# Side-chain changes in a minibinder designed against ThiS

The target was ThiS, a small sulfur-carrier protein of thiamine biosynthesis.

Target sequence: MKITVSGTAKEVKDGLTLPELIELENVEQPEYVTVSINEEFVASADKDSTVLKDGDSVEFLYFMGGGSYGVN

Starting sequence of the 86-residue minibinder: DPPNESPAAHRLRRVLLILKFLLMQGVRMDENGEVYYAGSSASEETAEGWIMYFRIKYPKLMAFKNDPKFGNDPELLEMEEAIKNQ

The two are predicted to dock like this:
């Protein structure tokens, strides 16, 4: 199947999970990364059970300059 | 093969996603770019309202899709800096 990661099209296996994609993309802080699929945010509790679909658009966002939620 | 998104279009989409997330967490920004915490989390609908507000205040964001100059637009860079630098 084909997905878009950070604006770049990628061919991946059918049924790729979000944790597998996080590993493939070498995300530095998997527990703290904010994930958007099709411009909808994935709750932290749902990350481990999320399965990607053909045509999904994925973004990885970090809001930490050295603080907690709220960008501080 | 789906086409790659241009760097400028991707940068705009990420800025809008960043703003949406911050609004959902209760973070606000005044007209001068000052970021503050409003004391309550915004709903996704409220975050969409903030994105519409930014589109009105920064109309160039809607005009620069797929424009190579988009990545160097001072208005977009100002928005990114205001969100990222807390």
């Amino acid at each position: 199947m084909k997905i878009t990661v950070s604006g770049t099209a990628k061919e991946v296996k059918d049924g790729l999970t979000l944790p597998e994609l996080i590993e493939l993309e070498n995300v530095e802080q998997p527990e703290y990364v904010t994930v958007s699929i099709n411009e909808e945010f994935v709750a932290s509790a749902d990350k481990d059970s999320t399965v990607l679909k053909d045509g999904d658009s994925v973004e990885f966002l970090y809001f930490m300059g050295g603080g907690s939620y709220g960008v501080n | 093969d789906p086409p790659n998104e241009s760097p400028a279009a991707h940068r705009l989409r990420r800025v809008l996603l960043i703003l949406k997330f911050l609004l959902m967490q209760g973070v606000r920004m005044d007209e001068n770019g000052e970021v503050y915490y409003a004391g309550s989390s915004a709903s996704e609908e409220t975050a969409e309202g903030w994105i519409m507000y930014f589109r009105i205040k920064y109309p160039k964001l809607m005009a620069f899709k797929n424009d190579p100059k988009f990545g160097n637009d001072p208005e977009l860079l100002e928005m990114e800096e205001a969100i990222k630098n807390q």

The site on ThiS comprised several strands and their adjoining loops. It combined the hydrophobic side chains of F41, L61, F63 and M64 with the small polar T34, S36 and S57, the acidic E39 and E59, and a glycine-rich stretch beginning at G65. Binding was never measured, and all structures and outcomes described here are computed predictions.

At each step, a variant of the current lead, the best design up to that point, was ranked against that lead. The first lead was the starting design, which could not be placed on ThiS with confidence.

## Step 1: D1S/R14I

D1S/R14I amounted to a predicted gain for binding. The binder now adopted a defined pose, in which S1, in its N-terminal loop, hydrogen-bonded to target S57 and E59, while I14 in helix 1 rested against target E59. Removing an aspartate near an acidic surface may have relieved repulsion, but the two changes came together and neither could be credited alone. The variant became the current lead.

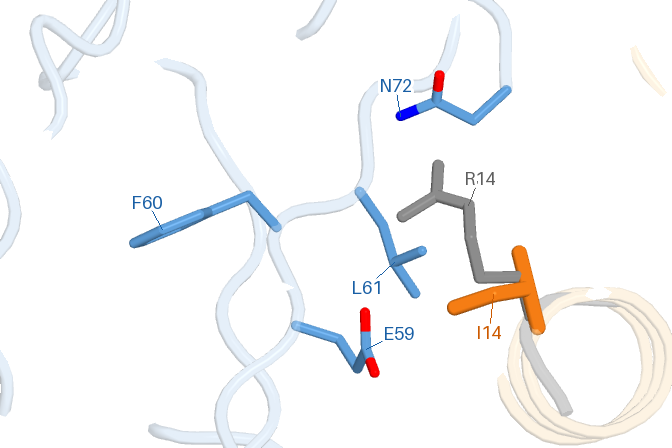
R14I near target E59, F60, L61 and N72, with the old side chain in gray, the new one in orange and target residues in blue. Only one of the repeated predictions is pictured each time, with dashes for its possible hydrogen bonds; a bond that most other predictions lack is treated as absent in the text.

## Step 2: F21N

With F21N, predicted engagement of the target waned sharply. In the lead, F21 of helix 1 lay against target T34, F41 and F63; with asparagine there, no reliable complex was obtained. A small polar amide probably could not replace a broad nonpolar ring beside two target phenylalanines. F21 was retained.

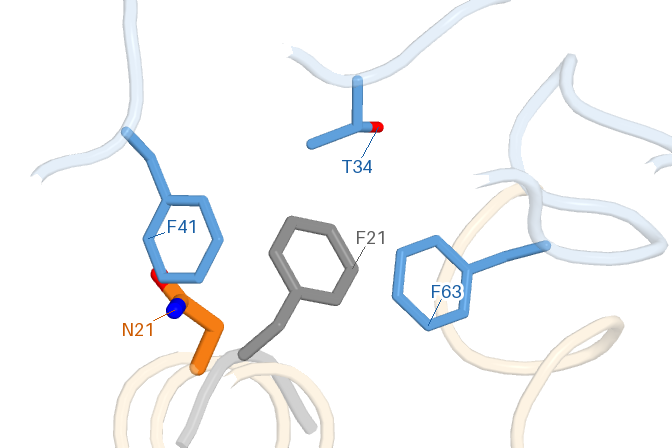
F21N laid onto the earlier design's pose, with target T34, F41 and F63.

## Step 3: P59A

For P59A, the computed verdict was neutral. Neither proline nor alanine at this position in binder helix 2 made a persistent contact with ThiS, which plausibly explained the indifference. Binder L22 lost its contact with target F63 at no evident cost. The change was not carried forward.

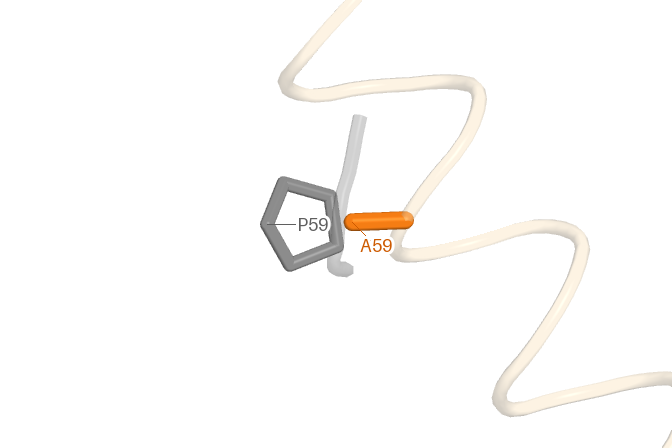
P59A, with no target residue near enough to be drawn.

## Step 4: L17N

The L17N variant was predicted to bind far less avidly than the current lead. L17, in binder helix 1, had nestled among target S36, E39, F41 and E59, and its replacement left the pose uncertain. Although several of these neighbours are polar, leucine probably covered their carbon portions along with the aromatic ring, a setting in which an amide would be costly to bury. The lead stood.

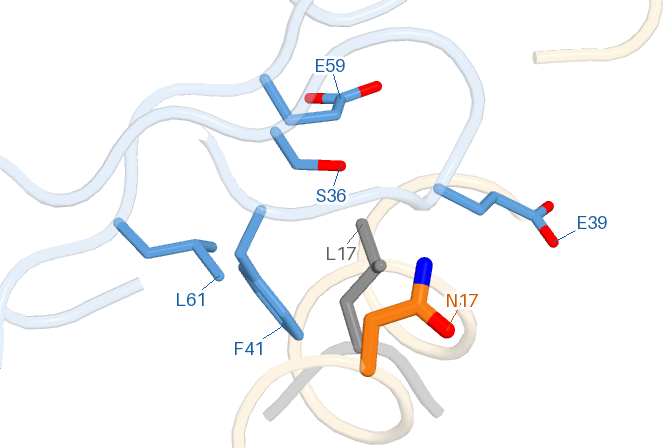
L17N laid onto the earlier design's pose, with target S36, E39, F41, E59 and L61.

## Step 5: G49I/W50N

In short, G49I/W50N meant likely worse binding. In binder helix 2, G49 had only grazed target M64 and G65, while W50 lay against target G66. The new I49 contacted target M64 and N50 hydrogen-bonded to its backbone, but binder F21 and L22 lost contact with target T34 and F63, respectively. The local gains may have come at the expense of helix 1 packing. The changes were not tested separately, and neither was kept.

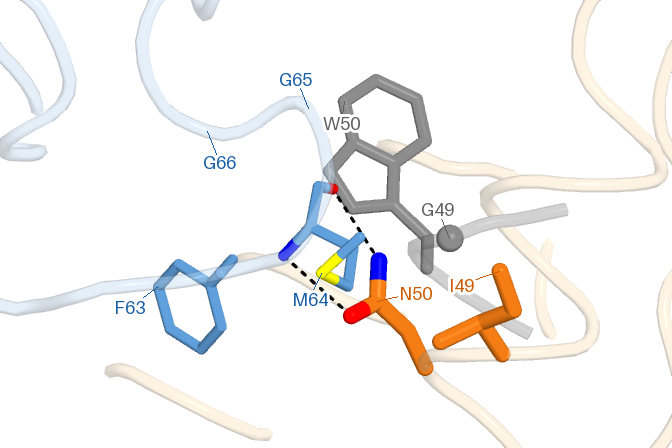
G49I/W50N beside target F63, M64, G65 and G66.

## Step 6: L17Y/W50K

L17Y/W50K represented a large predicted loss for binding. Binder L17 had occupied the patch around target S36 and F41, and W50 had covered target G66, whereas the variant had no dependable placement. Tyrosine may have been too bulky for the leucine site, and lysine lacks the flat face that tryptophan can lay on a glycine backbone. Either or both could have been responsible, and both were discarded.

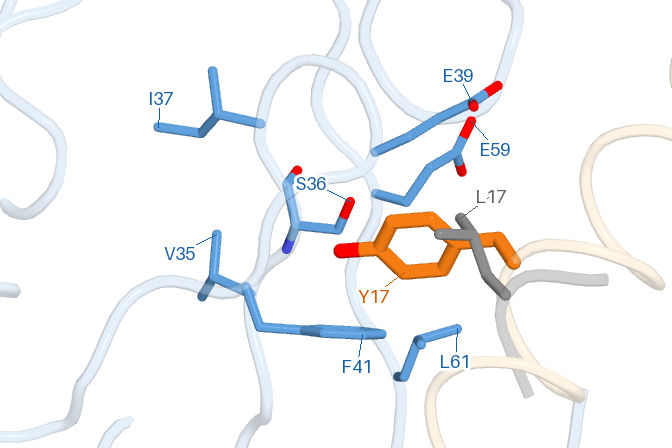
L17Y laid onto the earlier design's pose, among target residues including S36, E39, F41, E59 and L61.

## Step 7: I18S

Modelled engagement of the target intensified greatly with I18S. Position 18 in binder helix 1 touched target F63 both before and after, so its own contacts did not explain the gain. One possibility was that the smaller side chain let the helix settle more closely, consistent with binder I14 and L17 now also reaching target L61. The variant became the current lead, carrying D1S/R14I/I18S.

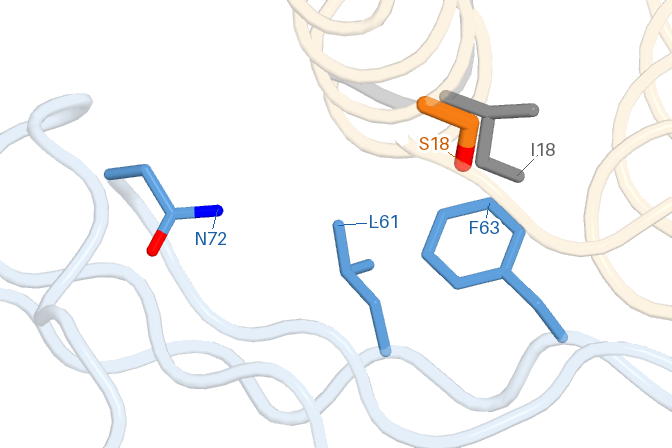
I18S with target L61, F63 and N72.

## Step 8: L17R

The computed verdict on L17R was a large loss. Binder L17 had been surrounded by target S36, E39, F41, E59 and L61, and with arginine the complex could no longer be modelled confidently. The two glutamates might have seemed inviting for a positive charge, but this site apparently required a compact nonpolar side chain, in line with the earlier asparagine and tyrosine variants. Leucine stayed.

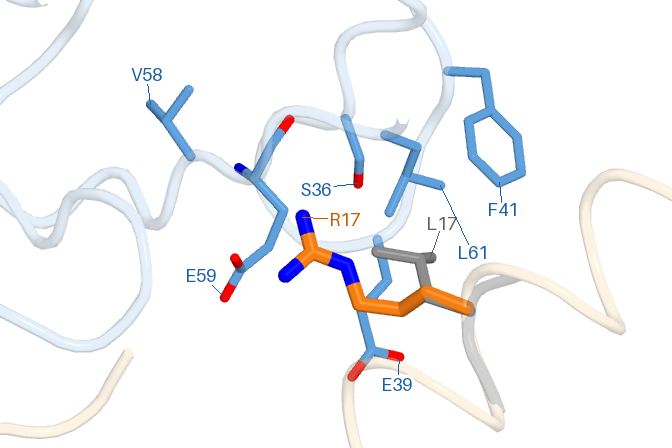
L17R laid onto the earlier design's pose, with target S36, E39, F41, V58, E59 and L61.

## Step 9: S1N

The S1N variant was expected to bind less avidly than the current lead. Binder S1 had formed a backbone hydrogen bond with target S57 and a further bond to target E59, whereas N1 held no stable contact. Asparagine can also form hydrogen bonds, but its longer side chain may have fitted this spot less well than the short hydroxyl of serine. The change was dropped.

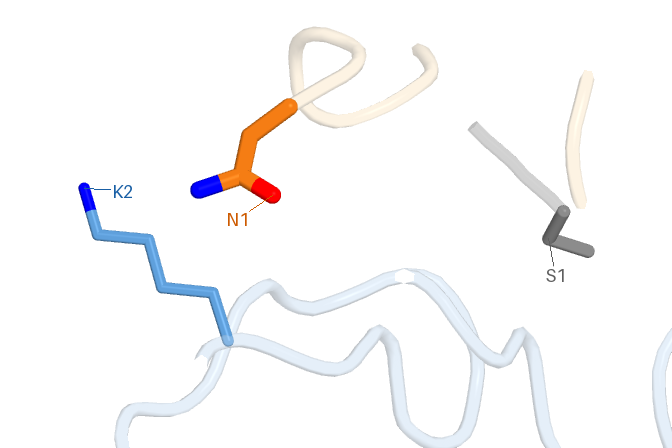
S1N with target K2, the old binder laid onto the new pose.

## Step 10: S1K

S1K, in brief, pointed to weaker predicted binding. Binder K1 exchanged the serine's hydrogen bonds for a salt bridge with target E39 and packing against target S57. Elsewhere, binder W50 gained target F63, but binder L17 lost target L61, and binder Y53 lost both its packing and its hydrogen bond with target M64. The new charge pair seemingly did not offset these wider shifts. S1 was retained.

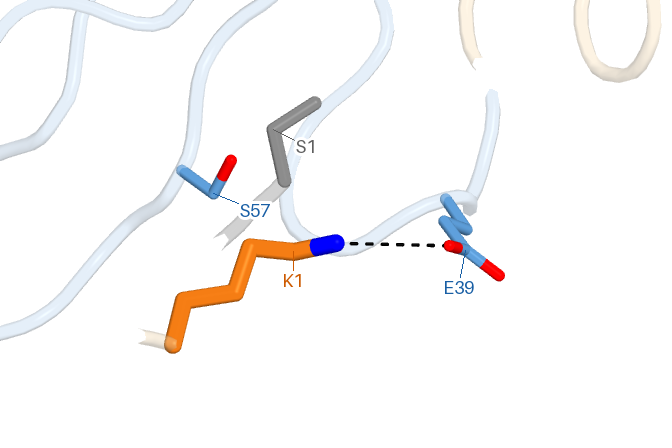
S1K with target E39 and S57, the old binder laid onto the new pose.

## Step 11: I14M

I14M read as a predicted loss for binding. Methionine touched the same target residues as isoleucine, E59 and L61, but the neighbouring binder H10 came away from target G7 and E59. Binder Y53 also gave up its hydrogen bond to the target M64 backbone and picked up target Y69 and G70. The longer, more flexible side chain may have altered how the binder was seated. The lead was unchanged.

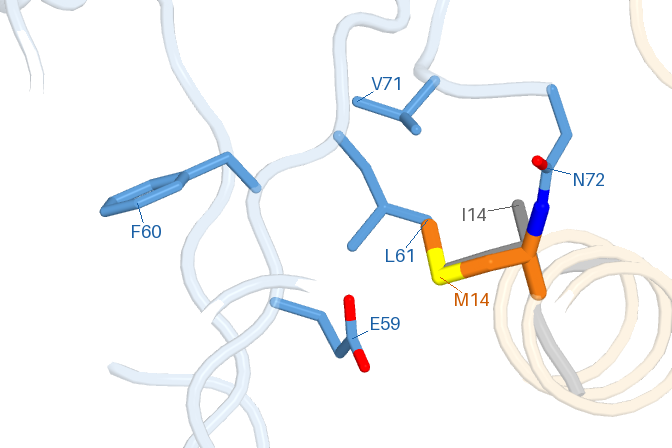
I14M with target E59, F60, L61, V71 and N72.

## Step 12: F21L

Predicted engagement of the target waned in the F21L variant. Leucine preserved the contacts with target T34, F41 and F63, although binder Y53 lost its hydrogen bond to the target M64 backbone. The setback was milder than with asparagine, suggesting that nonpolar character sustained the pose while an aromatic ring fitted the target phenylalanines better. F21 was kept.

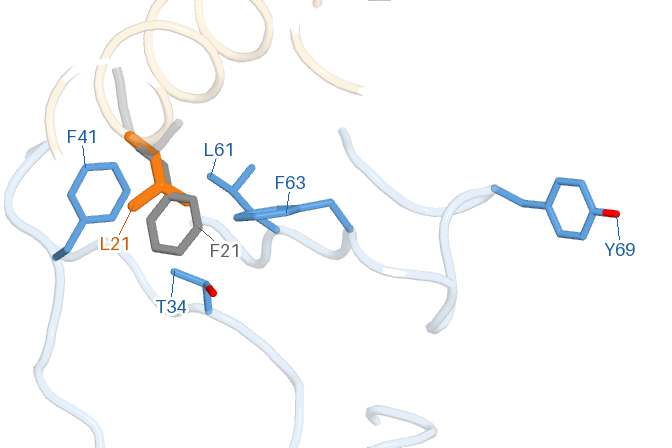
F21L with target T34, F41, L61, F63 and Y69.

## Step 13: F21T/E45Q

For F21T/E45Q, the computed verdict was a heavy loss. Binder F21 had bridged target T34, F41 and F63, while E45 in helix 2 had no lasting target contact; the variant yielded no trustworthy pose. Exchanging the ring for a small, branched threonine was the likelier cause, given the other results at position 21, although a contribution from E45Q could not be excluded. Neither change was adopted.

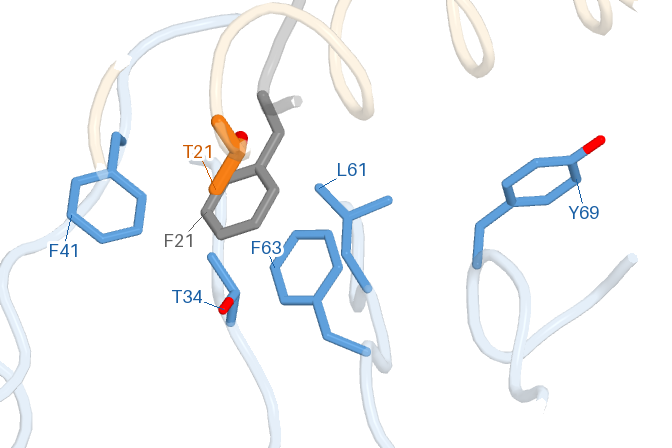
F21T with target T34, F41, L61, F63 and Y69.

## Step 14: Y53D

The Y53D variant was predicted to bind more avidly than the current lead. Y53, in binder helix 2, had contacted target F63 and M64 and hydrogen-bonded to the M64 backbone. Aspartate kept these interactions and added a bond to the backbone of target G65, plausibly because a short carboxylate suits the exposed NH groups of a glycine-rich loop. Binder F21, M24 and W50 also gained contacts with target G67, Y69 and G65, respectively. Y53D was carried forward into the new lead.

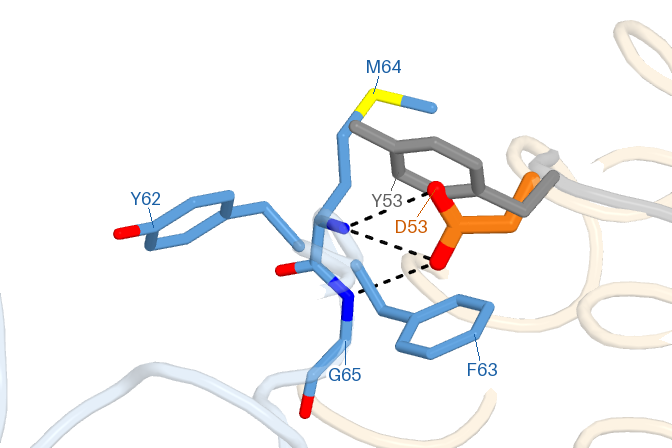
Y53D with target Y62, F63, M64 and G65.

## Step 15: I56L

Put briefly, I56L likely made no difference to binding. I56 in binder helix 2 had only brushed target M64, and leucine met it more fully. A little more contact between similar nonpolar side chains apparently added nothing of consequence, and the change was not kept.

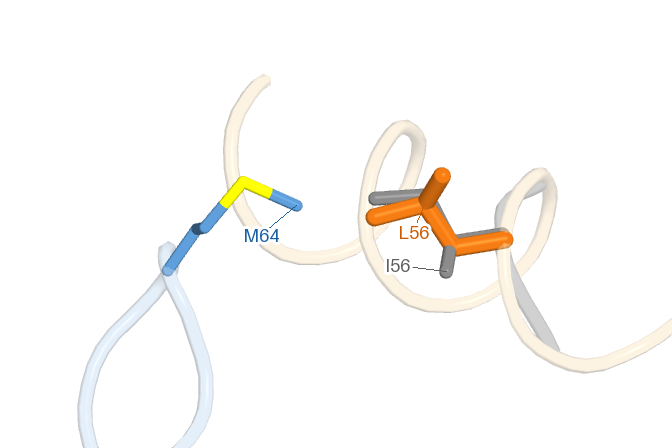
I56L beside target M64.

## Step 16: I14R/S18T

I14R/S18T appeared to be a non-event for predicted binding. Binder I14 had rested on target E59 and L61; the restored arginine instead formed a salt bridge with E59 and a hydrogen bond to the target F60 backbone. Binder T18 touched target F63, as serine had. Polar interactions may have substituted for the lost packing, although opposing effects of the two changes were also possible. Arginine at position 14 was therefore compatible with the interface in this background. The lead kept I14 and S18.

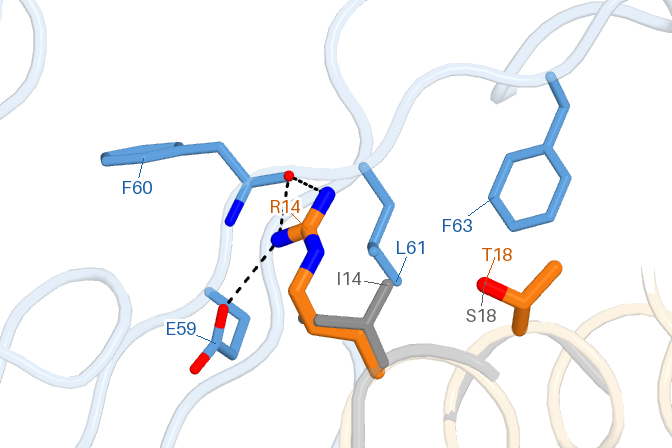
I14R/S18T with target E59, F60, L61 and F63.

## Step 17: P3S/N4L

Modelled engagement of the target persisted essentially unchanged with P3S/N4L. Binder P3 had touched target A9, and N4 had shared a backbone-to-backbone hydrogen bond with target G7. Neither replacement maintained a contact, and binder S1 also lost its bonds to target S57 and E59. These N-terminal contacts thus seemed dispensable, so lost hydrogen bonds alone probably did not explain the S1N and S1K results. The lead stood.

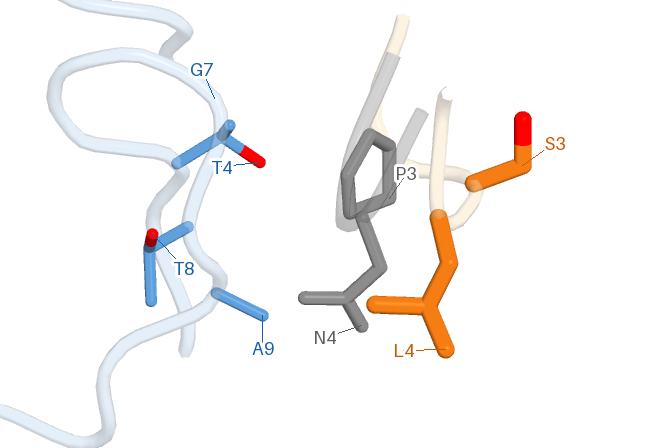
P3S/N4L with target T4, G7, T8 and A9.

## Step 18: L22I

L22I drew a neutral computed verdict. Both isomers, in binder helix 1, lay against target F63, and binder W50 gained a hydrogen bond to the target G65 backbone without evident benefit. This contact with the ring seemed insensitive to where the side chain branched. L22 was retained.

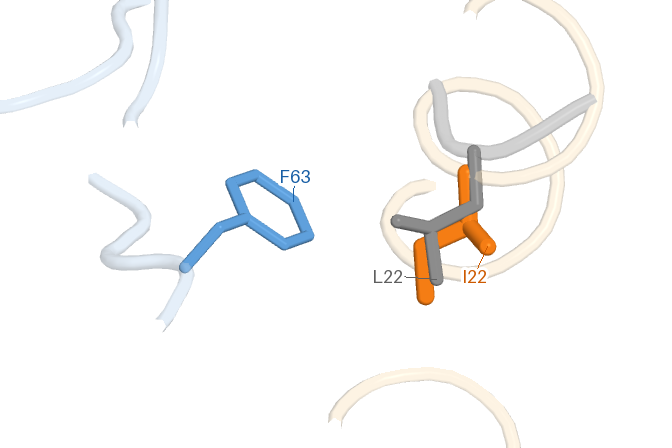
L22I beside target F63.

## Step 19: N4V

The N4V variant was expected to bind about as well as the current lead. Valine preserved the main-chain hydrogen bond with target G7, which needs no polar side chain, and added packing against target T4, G7 and A9. Binder S1 meanwhile lost its bonds to target S57 and E59. Either these effects cancelled or the loop contributed little. The change was not adopted.

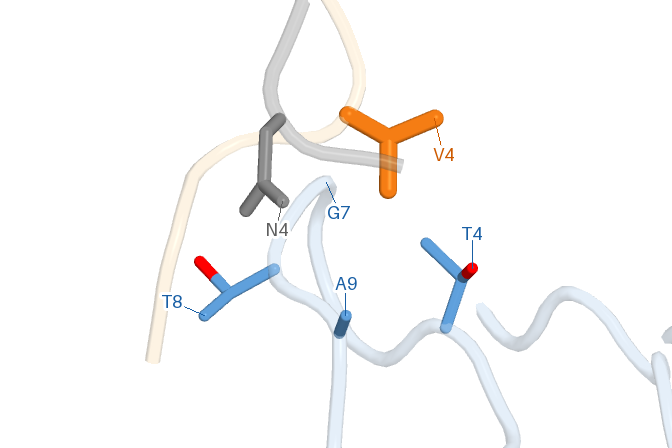
N4V with target T4, G7, T8 and A9.

## The final design and the preferences of ThiS

The best design overall was the lead from step 14, carrying D1S/R14I/I18S/Y53D. It ranked far above the starting design, and its interface was predicted with confidence.

Final sequence: SPPNESPAAHRLRIVLLSLKFLLMQGVRMDENGEVYYAGSSASEETAEGWIMDFRIKYPKLMAFKNDPKFGNDPELLEMEEAIKNQ

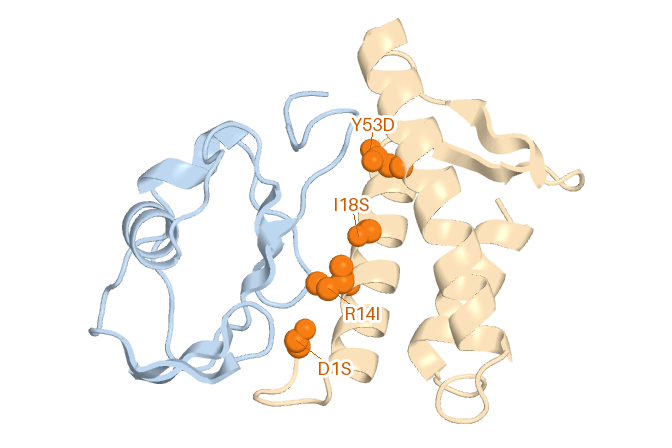
The whole final complex, with the target in pale blue, the binder in pale orange and side chains that differ from the start as orange spheres.

The predictions favored an interface carried by binder positions 17 and 21 in helix 1. Position 17 did best with leucine against target S36, E39, F41, E59 and L61, and position 21 with phenylalanine against target T34, F41 and F63. Nearby, serine was strongly preferred to isoleucine at binder position 18, and isoleucine to methionine at position 14, while R14 and T18 were tolerated as a pair. In helix 2, the predictions favored aspartate at position 53, hydrogen-bonded to the backbone of target M64 and G65. Serine outperformed asparagine and lysine at binder position 1, whereas positions 3, 4, 22, 56 and 59 tolerated the substitutions tried.

The predictions argued most strongly against polar or charged replacements at binder position 17, despite the nearby target glutamates, and against small polar residues at position 21. Both variants lacking binder W50 also fared worse, although each carried a second change. New contacts were not sufficient in themselves, and several lower-ranked variants gained one while loosening helix 1 packing or the hydrogen bond to the target M64 backbone.